# Fitting a nanobody to the helix and strands of a Pcc1-like subunit

How does a binder cover exposed hydrophobic side chains while satisfying the polar groups and backbone beside them? That is the problem at this site on the KEOPS complex Pcc1-like subunit from Methanosarcinales, where a helix lies next to β-strands. All structures and binding effects here are computed predictions, not laboratory measurements.

Target sequence: MDRAEFSFDFGEGASMVYHALLPETMEVFPRSRAALSVDGGVLRIIVDAEDVTALRAALNTWLRLIKVACEMVEIQS

Starting nanobody: QVQLQESGGGLVQAGGSLRLSCAASGTTFIIELMGWYRQAPGKEREFVAAIYSDGSTNYADSVKGRFTISRDNAKNTVYLQMNSLKPEDTAVYYCAVVLRDPETGYDRPYWGQGTQVTVSS

Here is the predicted structure of the unmutated complex.
Amino acid sequence: MDRAEFSFDFGEGASMVYHALLPETMEVFPRSRAALSVDGGVLRIIVDAEDVTALRAALNTWLRLIKVACEMVEIQS
Amino acid sequence: QVQLQESGGGLVQAGGSLRLSCAASGTTFIIELMGWYRQAPGKEREFVAAIYSDGSTNYADSVKGRFTISRDNAKNTVYLQMNSLKPEDTAVYYCAVVLRDPETGYDRPYWGQGTQVTVSS
Repeated sequence: MDRAEFSFDFGEGASMVYHALLPETMEVFPRSRAALSVDGGVLRIIVDAEDVTALRAALNTWLRLIKVACEMVEIQS
Repeated sequence: QVQLQESGGGLVQAGGSLRLSCAASGTTFIIELMGWYRQAPGKEREFVAAIYSDGSTNYADSVKGRFTISRDNAKNTVYLQMNSLKPEDTAVYYCAVVLRDPETGYDRPYWGQGTQVTVSS
């Protein structure tokens, strides 16, 4: 089991990004899972995967999802 | 330990109705998001509906106007009212809730075991 942890300081928009990403934790990803936390303008994500190959794939997916969520929040703000 | 209890599945004729229920127990944390997914034989699990703690909802296009998601926050229970059922709605329906994992402090999904819905023509 391999794990990566990220922190993103989004400031005032962090809660909106968190809520946009929350449904994605319910999607079934091959051989990985993710958990989210938001506190004080900081979004945190833990990704657990079966091996390094699965972790790399999951990270690429999650970074793309985070980028999209940030773009959506900026449009609505 | 978080536990999800699903009920309400079964066999129904096309055009009929079913109501699925999923009660979450074993937590004192606020459940921000609750939802339903389904998986038909030979297909990938797909999104059906989700409801946030403030009552806002999202539906898959294939079920809009026919399915209604609701929740009872006092009971930590999510419901799926399925009307005008079609044979293509046949699937195992999975309840999902996002809750804080007490070991990590992070929010992650917990899944039910699934309940079978079969719609005959």

Numbering is sequential along each chain and follows no antibody scheme. Edits are always in the nanobody, and "the parent" is the best design so far.

## 1. G35S, Y52V, D107M and P109Y

This variant ranks far lower than the starting design. In the parent, Y52 hydrogen-bonds to the backbone of target H19, and D107 to target Y18 and the L36 backbone. The variant cannot be placed reliably, so the cause stays open.

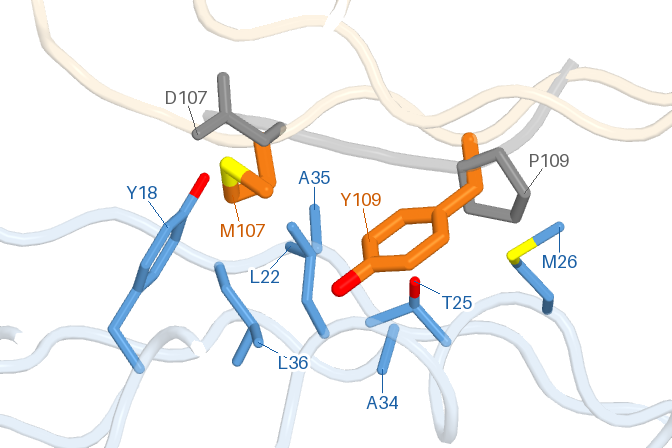
P109Y and D107M laid onto the parent's pose, with old side chains gray, new ones orange and target residues, including Y18, M26 and L36, blue. Dashes in these pictures mark polar contacts in a single prediction; the discussion ignores those that don't recur across predictions.

## 2. I30P and Y106F

Together these edits are expected to enhance affinity, and both carry forward. In CDR3, F106 gives up a hydrogen bond to target E5 but still lies against strand residues A35, L36, S37, R44, I45 and I46, suggesting that the ring matters more than the hydroxyl. Position 30 makes no lasting contact either way.

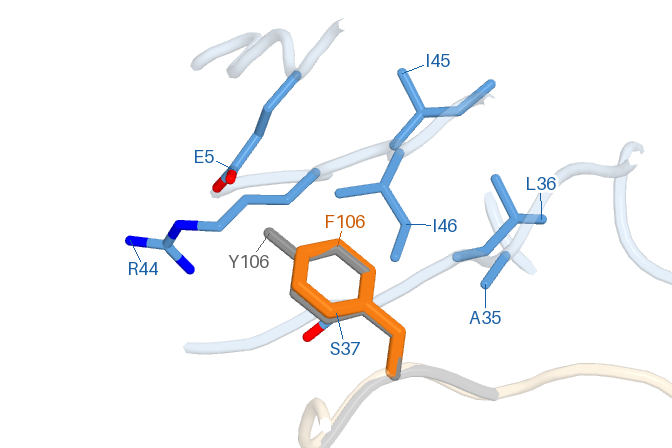
Y106F beside target E5, A35, R44 and I46.

## 3. F29V and Y52W

The pair is predicted to be deleterious. In CDR2, W52 still rests on target H19 and P23 but loses tyrosine's bond to the H19 backbone, a plausible cost in this pose. Position 29 stays outside the interface.

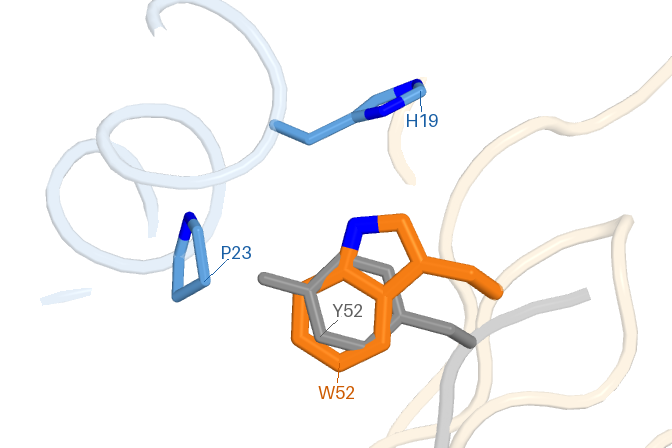
Y52W with target H19 and P23.

## 4. A96I, F106W and D107I

This combination is a poorer predicted binder. The pose shifts: I96 reaches target P23 as well as M26, and the bulkier W106 moves toward target R33, A34 and D48. I107 loses the bond to target Y18 and pairs with the backbone of A34 instead of L36, so CDR3 may fit the strand less well.

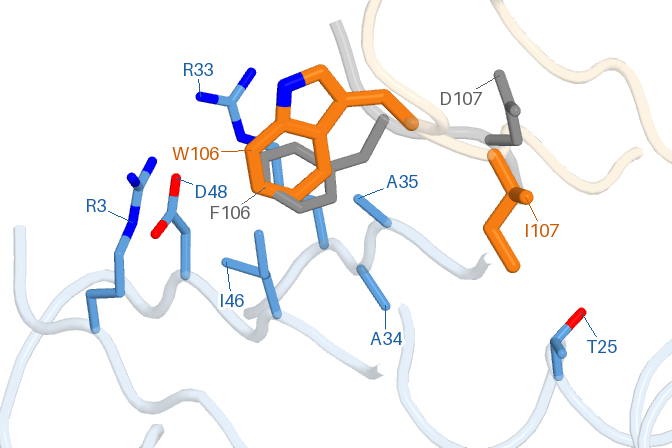
F106W and D107I near target R33, A34 and D48, with the parent laid onto the new pose.

## 5. E32T and D107L

These edits are expected to reduce affinity sharply. They remove carboxylates from two hydrogen-bonding positions, E32 facing target H19 and D107 facing target Y18. That may be the cost, but there is no dependable pose to confirm it.

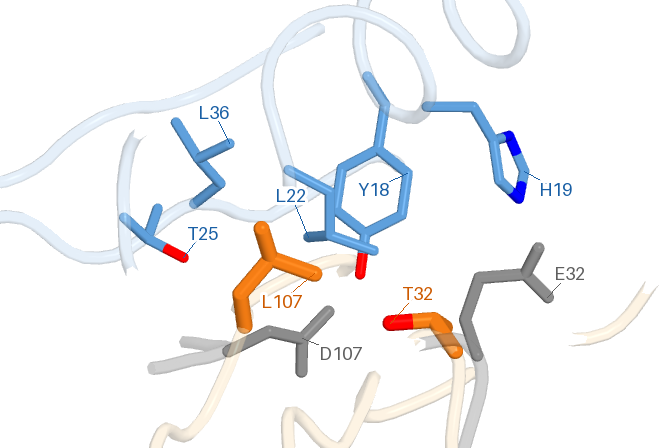
D107L and E32T laid onto the parent's pose near target Y18, H19 and L36.

## 6. Y52W, N58D and R108T

This variant ranks higher and becomes the parent. The nanobody shifts, and position 58, previously without a steady partner, now hydrogen-bonds to target S15 and H19 and rests against M16. W52 leaves target P23 to contact Y18, H19 and V38, while framework Y37 takes over the bond to the H19 backbone. T108 and E32 lose their contacts.

Y52W also appears in variant 3, so its value probably depends on the pose and accompanying edits.

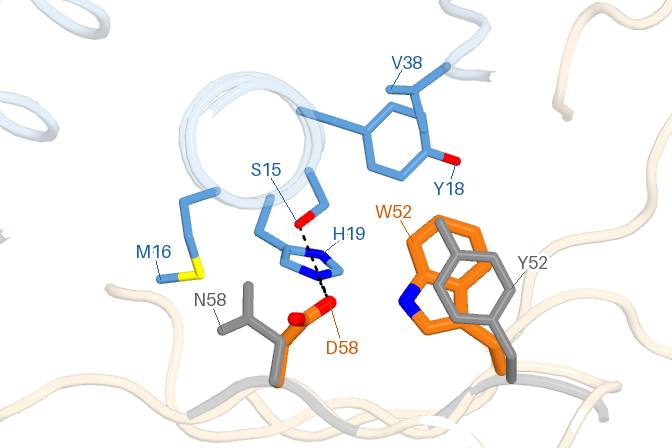
Y52W and N58D near target S15, Y18 and H19, with the previous parent laid onto the new pose.

## 7. D58V and Y59K

The pair is predicted to destabilize the complex greatly. Valine cannot make aspartate's hydrogen bonds to target S15 and H19, and in a shifted pose it only grazes P23. K59 loses just a marginal contact with target M16, making position 58 the likelier cause.

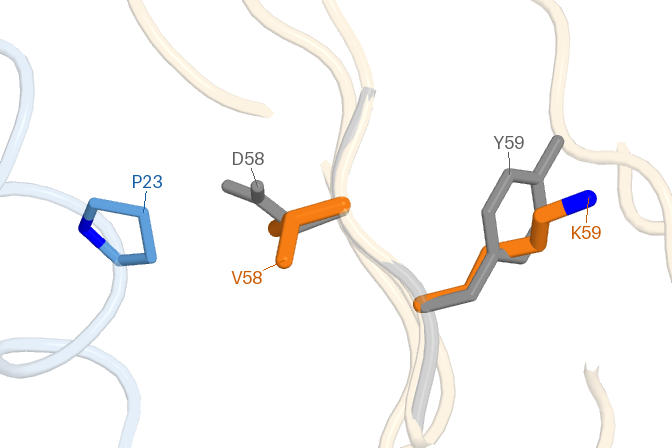
D58V and Y59K with target P23, the parent being laid onto the new pose.

## 8. L33E, D58N and F106D

The result is a much poorer predicted binder. E33 gains a hydrogen bond to target H19, and D106 a salt bridge to target R44. These apparently cannot repay the loss of the ring's broad packing, D58's hydrogen bonds and D107's backbone bond to target L36.

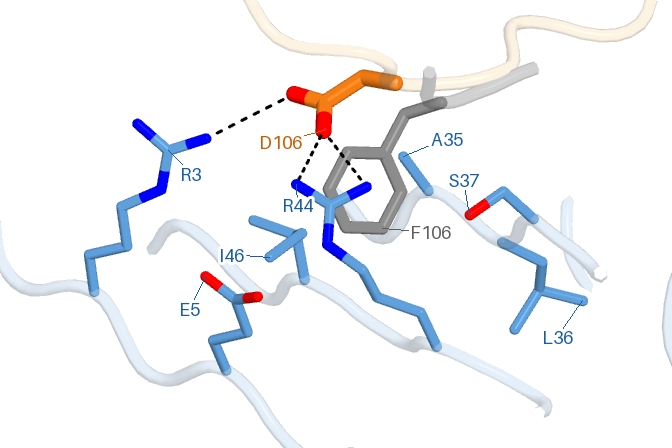
F106D among target E5, L36, R44 and I46.

## 9. L33Y, W52M and F106E

This set ranks lower. Y33 extends its contact from target H19 to Y18 and L22, but M52 keeps almost none of tryptophan's packing. E106 forms a salt bridge with target R3, yet leaves most of the strand surface and approaches the like charge of target D48.

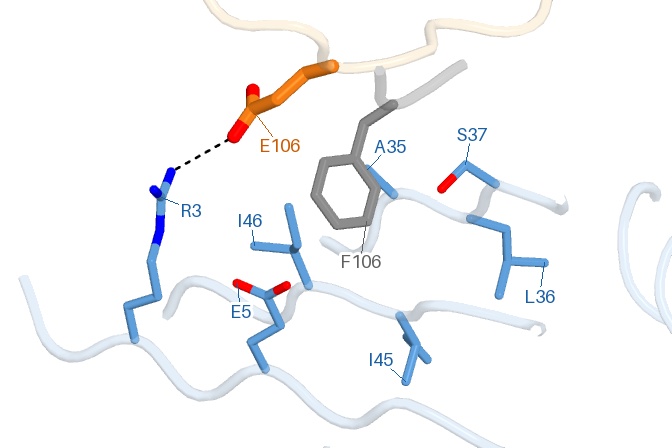
F106E with target R3, E5 and I46.

## 10. R100D and F106Y

These edits are expected to reduce affinity. D100 loses only a glancing contact with target V38, while Y106 retains just target A35 and I46 from the ring's wider footprint. As in variant 2, phenylalanine seems preferable, though neither comparison isolates it.

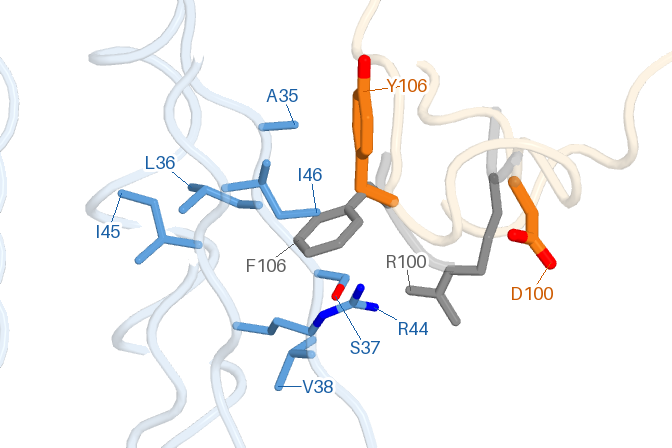
F106Y and R100D near target A35, V38 and I46.

## 11. Y59W, V98L, R100L and F106D

The combination is predicted to be strongly deleterious. In the parent, positions 59, 98 and 100 only brush the target, whereas F106 packs extensively. Losing that ring is a reasonable suspect, although no trustworthy pose emerges.

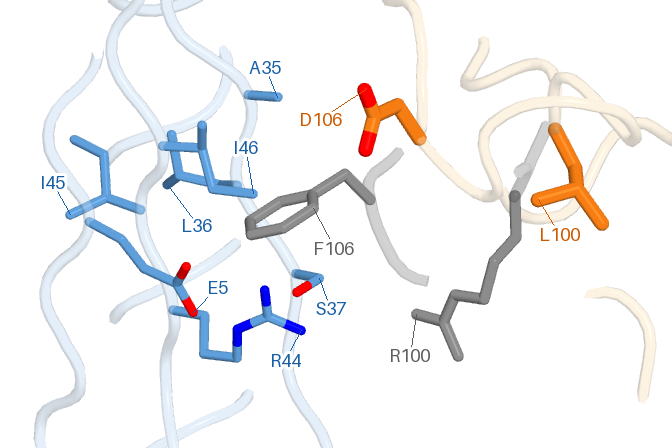
F106D and R100L with target A35, R44 and I46.

## 12. R100N and D107N

This variant ranks far lower. Asparagine is nearly the shape of aspartate, yet N107 loses both the hydrogen bond to target Y18 and the backbone pairing with L36. The carboxylate may help hold the loop against the strand. N100 has no steady partner.

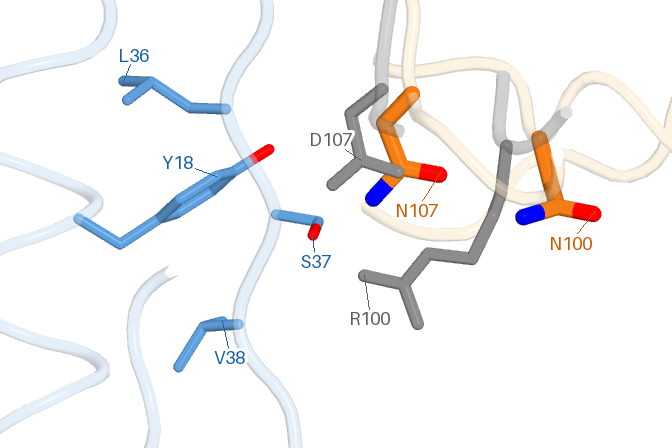
D107N and R100N beside target Y18, L36 and V38.

## 13. F29V, E32H, S53R and E103R

These edits are predicted to be beneficial, and all pass into the new parent. None of the positions holds a contact before or after. However, the unedited R100 now forms a salt bridge with target D39 and a hydrogen bond to the V38 backbone. The effect may be indirect, through loop shape or a more positive charge, and no single edit can be credited.

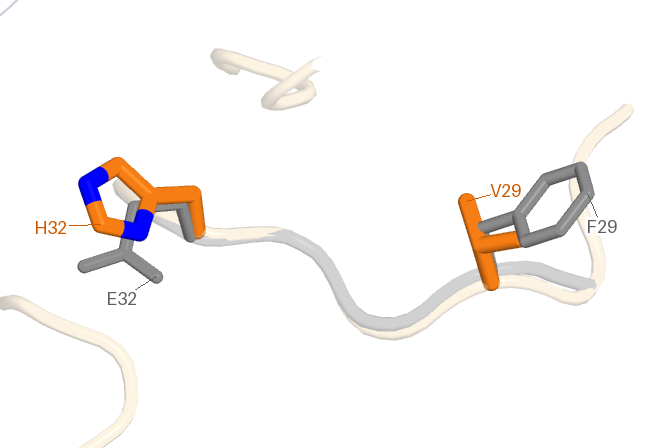
F29V and E32H, with no target residue near enough to draw.

## 14. L33I, T104V, F106L and D107E

This variant is a poorer predicted binder. Of the ring's partners, L106 keeps only target I46. The longer E107 still bonds to target Y18 but loses the L36 backbone pairing, suggesting that length matters alongside charge. I33 moves from target H19 to Y18, and position 104 stays peripheral.

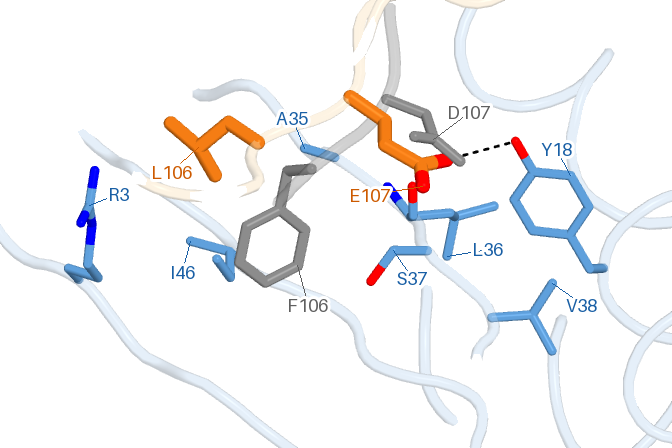
F106L and D107E near target Y18, L36 and I46.

## 15. F106L and P109E

The pair is expected to reduce affinity greatly. L106 covers only target A35 and I46, apparently a poor substitute for a flat ring. E109 keeps contact with target L22 and adds a hydrogen bond to T25, but removing proline may loosen the loop.

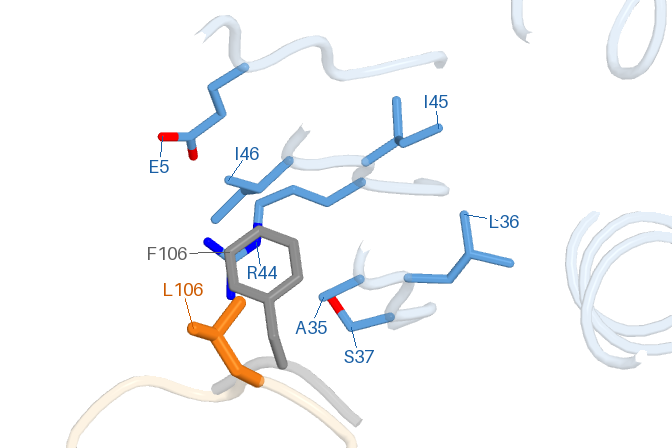
F106L beside target A35, R44 and I46.

## 16. D58E, V98L, R100Y and G105I

These edits are predicted to destabilize the complex severely. They lengthen the acid facing target S15 and H19, remove the charge paired with target D39, and add bulk at two marginal contacts. Without a reliable pose, these possible causes remain guesses.

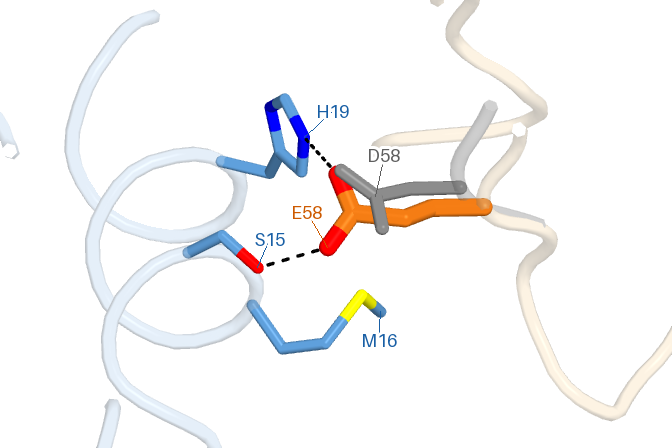
D58E with target S15, M16 and H19.

## 17. A50D and G105L

This variant ranks far lower. D50 gains a hydrogen bond to target H19 while nanobody L33 loses its contact there, and L105, like glycine, only skims target S37 and R44. The contacts do not explain so large a drop, though the loop may need glycine's flexibility.

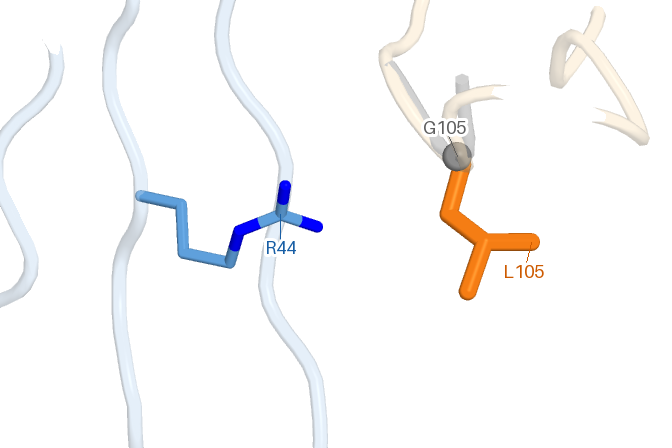
G105L near target R44.

## What the predictions favor

Variant 13 is the best overall, a far better predicted binder than the start. It carries F29V, I30P, E32H, Y52W, S53R, N58D, E103R, Y106F and R108T, and its interface is modelled with confidence.

Final sequence: QVQLQESGGGLVQAGGSLRLSCAASGTTVPIHLMGWYRQAPGKEREFVAAIWRDGSTDYADSVKGRFTISRDNAKNTVYLQMNSLKPEDTAVYYCAVVLRDPRTGFDTPYWGQGTQVTVSS

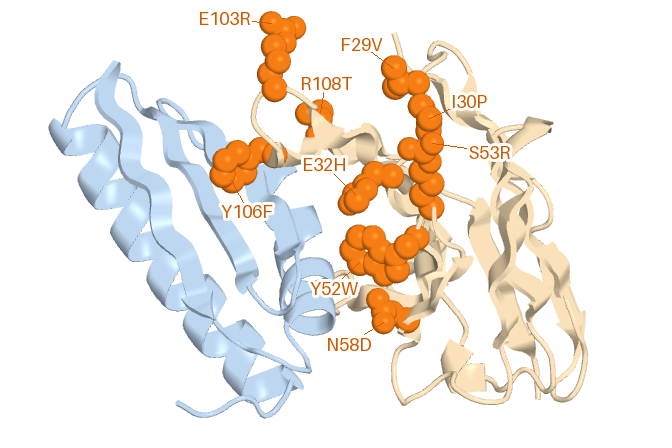
The final complex, with the target pale blue, the nanobody pale orange and side chains that differ from the start as orange spheres.

Along the target's strands, the predictions favor a flat, nonpolar ring at nanobody position 106, spanning target A35, L36 and R44 to I46. Beside it they favor a short acid, D107, which bonds to the helix at target Y18 and pairs with the L36 backbone. Arginine at 100 complements target D39.

On the helix, target H19 is the hub, surrounded by nanobody L33, Y37, F47, W52 and D58. The preferred combination has a large aromatic at 52 and a short hydrogen-bonding acid at 58. Farther along, nanobody P109 and W111 supply nonpolar cover for target L22, with W111 also reaching target P23 and M26.

Because the edits come in groups, each preference is an inference. Within that limit, the predictions argue against replacing D58 or D107 even with close relatives, adding bulk at G105, or trading the F106 ring for an aliphatic side chain or a salt bridge.